Reading a nanobody interface on a cytochrome c oxidase subunit

The surface this nanobody covers is mostly helical, with an exposed hydrophobic patch flanked by charged side chains and an acidic loop at one edge. It belongs to a subunit of cytochrome c oxidase. All structures and binding outcomes here come from computational prediction, and none has been measured.

Target sequence: MSEETPLRTVGFDARFPNQNQTKHCWQSYVDYHKCINAKGEDFEPCKVFFKTYSALCPVDWVEKWDGQREAGKFAGDLN

Starting nanobody: QVQLQESGGGLVQAGGSLRLSCAASGGFRIINAYGWFRQAPGKEREFVAASLSRGGSTYYADSVRGRFTISRDNAKNTVYLEMNSLKPEDTAVYYCAAAQITASSARNEKAYVFWGQGTQVTVSS

A model of the two together, with the target as the first chain:
Amino acid sequence: MSEETPLRTVGFDARFPNQNQTKHCWQSYVDYHKCINAKGEDFEPCKVFFKTYSALCPVDWVEKWDGQREAGKFAGDLN
Amino acid sequence: QVQLQESGGGLVQAGGSLRLSCAASGGFRIINAYGWFRQAPGKEREFVAASLSRGGSTYYADSVRGRFTISRDNAKNTVYLEMNSLKPEDTAVYYCAAAQITASSARNEKAYVFWGQGTQVTVSS
């Protein structure tokens, strides 16, 4: 059974009218970094996660999360 | 989605020069690495050059060091490969590739995610 994990808000947010795409963006971003941390940057199956999040996520979010990872302040579990 | 389009290939005499261009579109700001790879007829694709992120780090295959230069024009979202002192053995299809990778993977084609269609370079004797 999938656990519902609210990513941003409990109510409607007009900036993110498709809550499933927002969750899919976040999950793909986290899964990419978990995958390459475990398997390496040249592990072909990880690439699907990168391609997915590059298509779904706003670039500003990715830049923010990349910065948070570099600073050791990223909220997601990347292990 | 990140898309890459190469141009600038063609026929040139040995000793000549060409500049290849790779125009990036889509979500290219998520990319920290651009690479050039080439494949000659009947051979495996091989690394040529790479440029990583804002630090300006560049990498070259030994066979092209001193003759080829990779550079970027951020205003045009374009990566270049300047090829000088061309030799017949440089004849190949040249591919642009892009990824979010560390320096240790810069030469590793398997780490690159987005690829252009390729541009033919032919160097005559």

Residues are numbered sequentially along each chain, not by an antibody scheme. In the binder's CDR1, Arg29 forms salt bridges with target Asp60 and Glu63, while Ile30 and Ile31 lie against target Phe50. In CDR3, Gln100, Val113 and Phe114 also meet Phe50, and the stretch from Ile101 to Ala111 engages the target's loop residues Glu41 and Asp42. Every swap is in the binder, and each mutant is made from and compared with the working design, the best so far.

The I30R/I101V/A111S mutant is scored against the starting design, and its predicted binding is far worse. Ile30 had rested on target Phe50, Ser54 and Val62, with Ile101 and Ala111 against the acidic loop. The mutant cannot be placed reliably, so its contacts are unknown. A charge on the hydrophobic patch may be costly, but the three swaps cannot be separated.

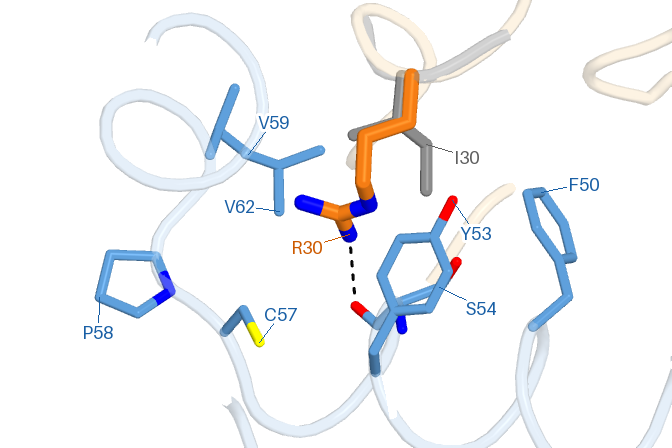
I30R near target Phe50, Ser54 and Val62, with the old side chain gray, the new one orange and target residues blue. These views use one predicted model apiece and draw its polar contacts as dashes; only those that persist from model to model count as bonds in the text.

When I30V/Q100F/A111T is introduced, predicted binding declines sharply, and no dependable complex emerges. Gln100 had hydrogen-bonded to target Tyr32 and Asp66, and a phenylalanine side chain cannot make such bonds. Valine also shortens Ile30, and threonine crowds the spot Ala111 held beside the acidic loop. Any of these could contribute.

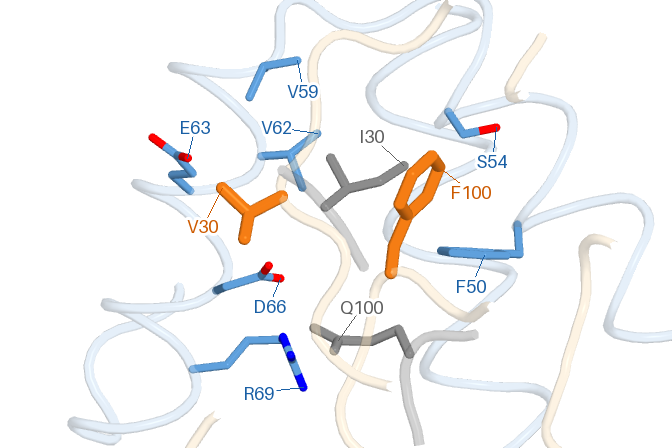
Q100F and I30V, overlaid on the earlier pose, near target Phe50, Val62 and Asp66.

In silico, the affinity of V113N falls far below that of the working design, and its placement becomes uncertain. Val113 had nestled against target Phe50 and the lysines at 47 and 51. Lysine has a long hydrocarbon stem, so this site is greasier than its charges suggest, and a polar amide probably suits it poorly.

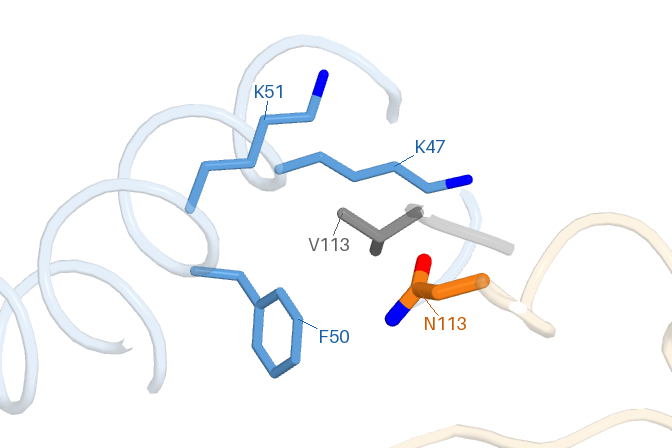
V113N among target Lys47, Phe50 and Lys51.

Y34V/L52Y/A106V is judged far better in predicted binding and becomes the working design. These positions, one in each CDR, make no lasting contact with the target before or after. Elsewhere, Ile30 and Ile31 ease away from target Phe50, and Ala111 from target Asp42. The contacts do not explain the gain. The swaps may reshape or support the loops, but none can be credited alone.

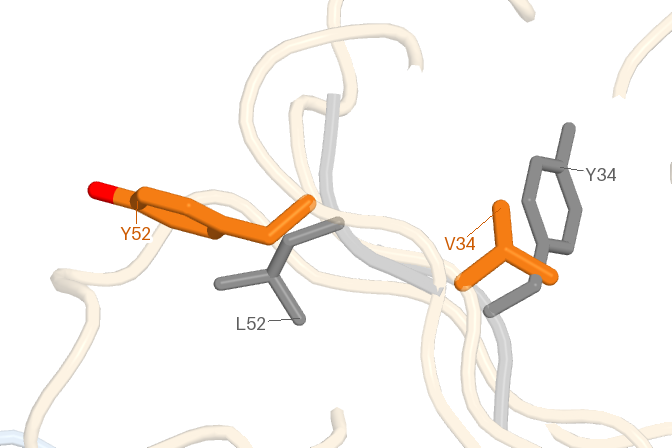
Y34V and L52Y, with no target residue close enough to draw.

With Y112R in this new working design, predicted binding drops steeply and the binder finds no settled position. Tyr112 had bonded to target Lys47 through its backbone, which arginine could in principle also do. The tyrosine ring may therefore help shape CDR3, or the added positive charge may sit badly near the target's lysines.

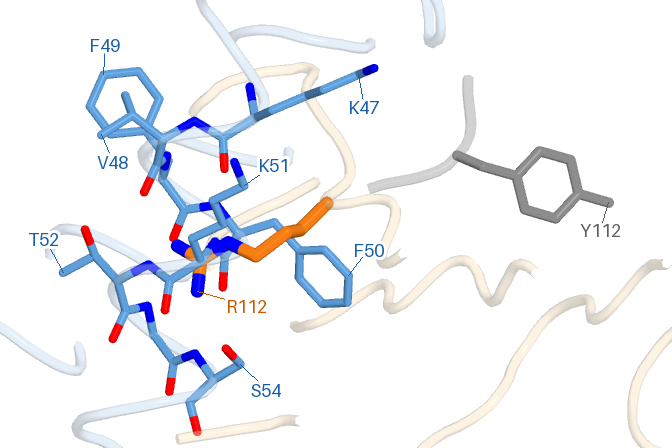
Y112R, overlaid on the earlier pose, near target Lys47, Phe50 and Lys51.

The computed affinity of I30V/I101Y/Y112D is far lower, with no trustworthy complex to inspect. The swaps trim Ile30, now against target Ser54, Val59 and Val62, put a large ring beside target Glu41, and replace Tyr112 with an acid. Both charges have now fared badly at 112, although the accompanying swaps cloud this case.

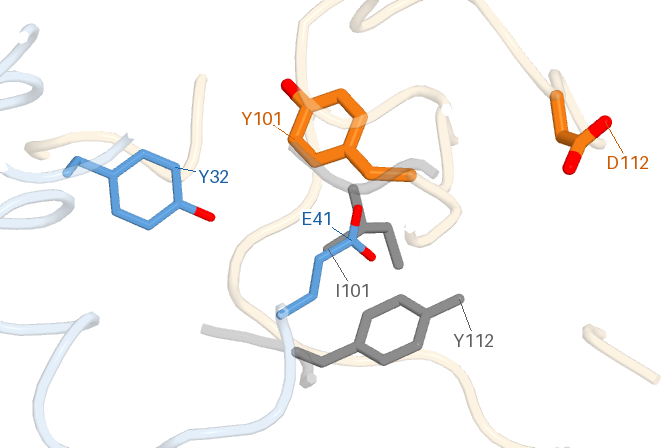
I101Y and Y112D, with target Tyr32 and Glu41.

G27A/I31L/S105P is predicted to bind far worse, and its docking is unresolved. Gly27 and Ile31 had only grazed target Val59 and Phe50 respectively, whereas Ser105 hydrogen-bonded to target Glu41. Proline removes that hydroxyl and restricts the backbone, making it a plausible but unproven cause.

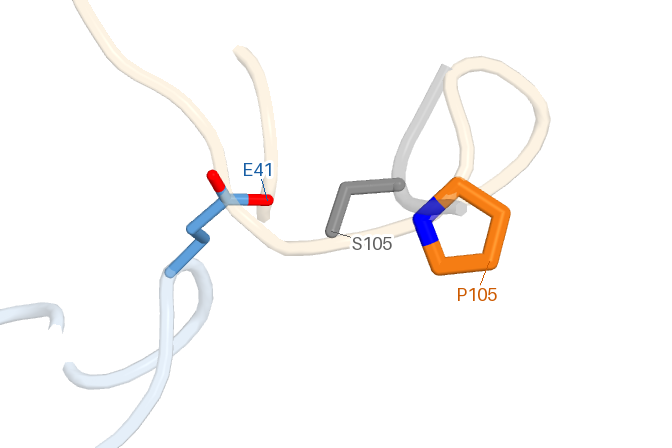
S105P, overlaid on the earlier pose, beside target Glu41.

When G26A/T102S/F114D is introduced, modelled binding declines greatly. Ala26 now brushes target Val59, and Ser102 keeps threonine's hydrogen bonds to target Glu41 but loses its close packing. Phe114 had covered target Phe50, Lys51 and Ser54, while aspartate only skims the first two. New contacts from binder Gln1, Ile31 and Gln100 do not compensate. Losing the ring looks the likeliest cause, though it is not isolated.

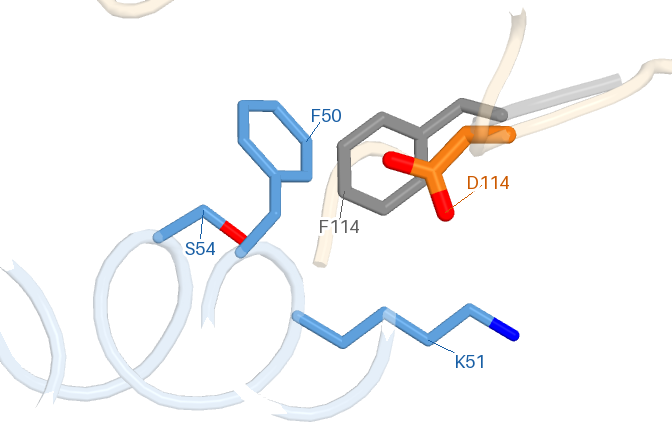
F114D beside target Phe50, Lys51 and Ser54.

In silico, A99G/A111S/Y112W loses much affinity and has no reliable placement. Ala99 had lightly touched target Phe50, and Ala111 had leaned on target Glu41. Glycine may loosen the base of CDR3, serine adds polarity, and tryptophan needs more room than Tyr112, so blame cannot be assigned.

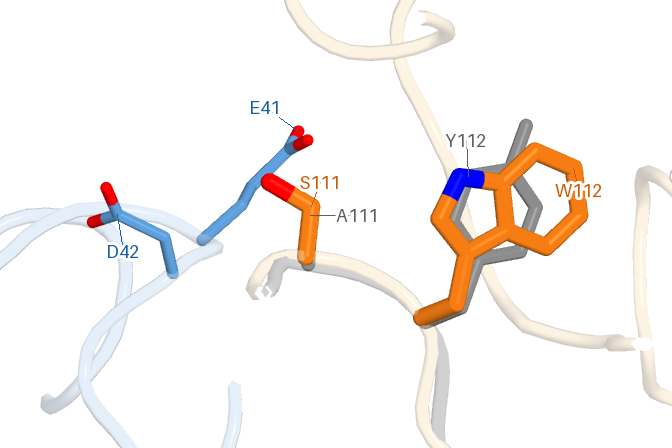
A111S and Y112W, with target Glu41 and Asp42.

Predicted binding for G27I/I30W/I101L is judged far worse, and its contacts cannot be read with confidence. Two swaps add bulk to CDR1 near target Val59, while the third changes the branching of the side chain against target Glu41. All three are hydrophobic, suggesting that greasiness cannot substitute for fit.

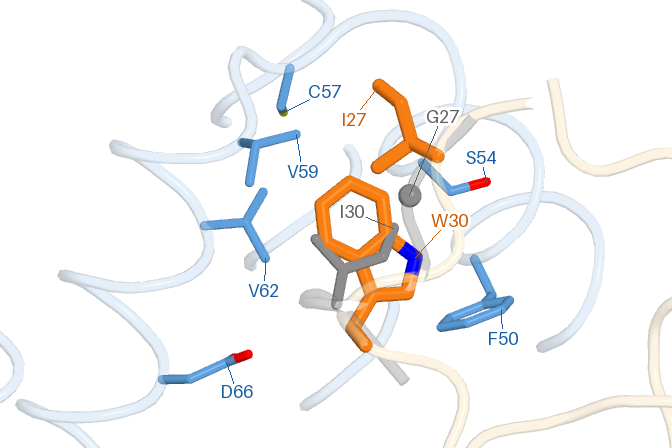
I30W and G27I near target Phe50, Val59 and Val62.

Adding I101N/N108Y/Y112F sends predicted binding far down and leaves the complex ill defined. Asn108 had hydrogen-bonded to target Asp42, and Ile101 had supplied a nonpolar surface against target Glu41. Both lose that character, while Tyr112 loses only its hydroxyl. The combination does not reveal whether that hydroxyl matters.

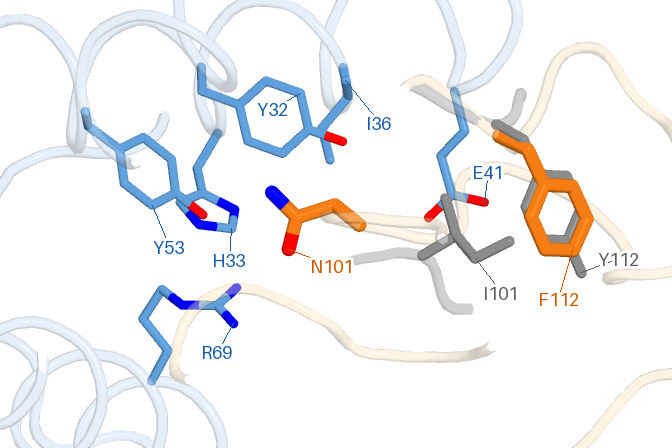
I101N and Y112F, overlaid on the earlier pose, with target Tyr32, Ile36 and Glu41.

The computed affinity of V113M is far below that of the working design. Methionine keeps target Lys47 and Phe50 and reaches target Tyr32, but gives up target Lys51, as does the neighbouring binder Phe114. Together with the asparagine result, this suggests that the site needs valine's compact, branched shape as well as its hydrophobicity.

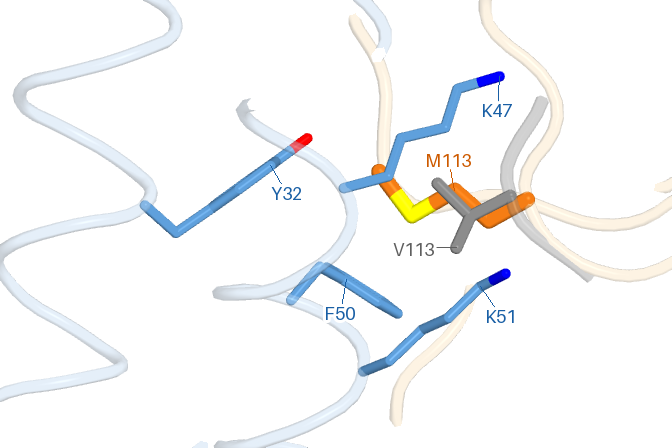
V113M among target Tyr32, Lys47, Phe50 and Lys51.

G27Q is scored as worse in predicted binding. Where glycine just brushed target Val59, glutamine hydrogen-bonds to the backbone of target Cys57, and binder Ile30 regains target Phe50. These added contacts do not explain the decline. CDR1 may need glycine's backbone freedom, which would also fit the earlier mutants carrying alanine or isoleucine here.

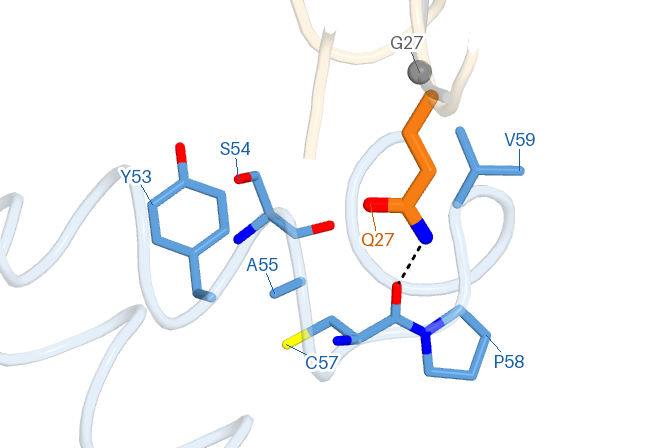
G27Q near target Cys57, Pro58 and Val59.

When G27S/T102V/S105Y is introduced, predicted binding falls a long way and no convincing arrangement is found. Thr102 and Ser105 had both hydrogen-bonded to target Glu41. Valine has no hydroxyl, and tyrosine holds its own much farther out, so the grip on this carboxylate is probably disrupted. Losing Gly27 may add to the cost.

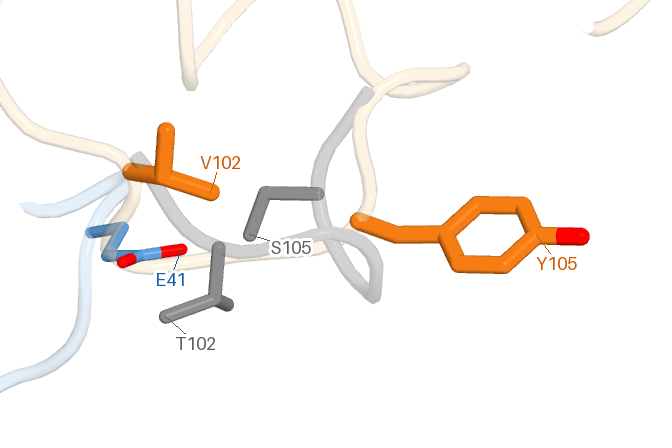
S105Y and T102V, overlaid on the earlier pose, around target Glu41.

In silico, N108T has far lower affinity than the working design. Asparagine's hydrogen bond to target Asp42 gives way to a glancing contact. Threonine is polar too, but its hydroxyl sits closer to the backbone and probably cannot reach the carboxylate as the amide did.

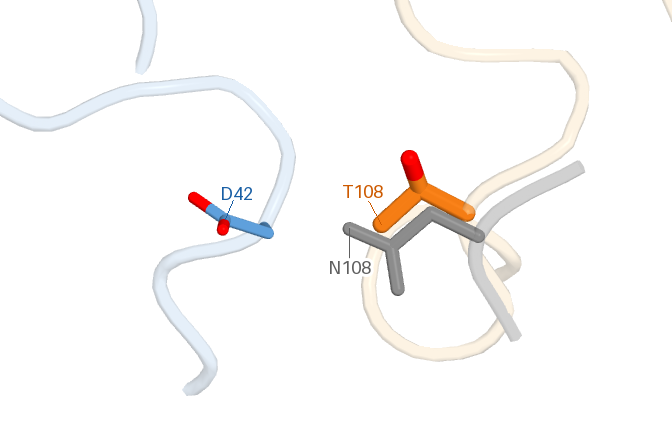
N108T beside target Asp42.

I31A is judged better in predicted binding and becomes the working design. Ile31 had only grazed target Phe50, and alanine makes no lasting contact. Binder Ile30 now settles on Phe50 and leaves target Ser54, while binder Gln100 gains packing against target Tyr32 and loses its hydrogen bond to target Asp66. Removing bulk seems to let the neighbours sit better.

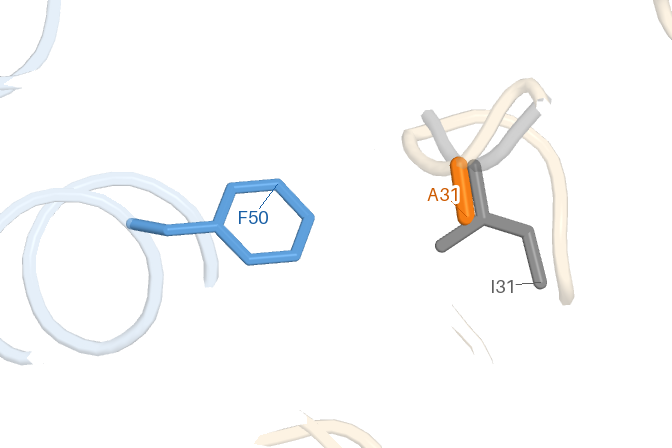
I31A near target Phe50.

The best design overall thus carries I31A/Y34V/L52Y/A106V. It is predicted to bind far better than the start, with a confidently modelled interface that includes a salt bridge from CDR2 Arg54 to target Asp66.

Final nanobody: QVQLQESGGGLVQAGGSLRLSCAASGGFRIANAVGWFRQAPGKEREFVAASYSRGGSTYYADSVRGRFTISRDNAKNTVYLEMNSLKPEDTAVYYCAAAQITASSVRNEKAYVFWGQGTQVTVSS

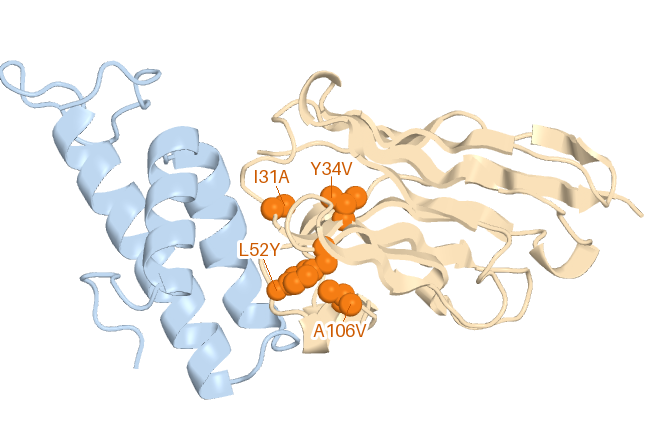
The final complex, with the target pale blue, the binder pale orange and the changed side chains as orange spheres.

On the target's hydrophobic patch, the predictions favor well-fitted nonpolar side chains: binder Ile30 against Phe50, Val59 and Val62, a compact Val113 among Lys47, Phe50 and Lys51, and an aromatic Phe114 beside it. On the acidic loop they favor hydrogen-bond donors of the right reach, with binder Thr102 and Ser105 at Glu41 and Asn108 at Asp42. The evidence is clearest for Val113 and Asn108, which were swapped alone. Binder Arg29 and Arg54 complement the acidic helical residues, and Gln100 meets target Tyr32, though their individual worth is untested.

The predictions also favor keeping binder Gly27 and Tyr112, a small residue at 31, and the trio of Val34, Tyr52 and Val106 away from the interface. They argue against placing polar or oversized side chains on the hydrophobic patch, removing donors from around the acidic loop, or assuming that an extra contact is an improvement.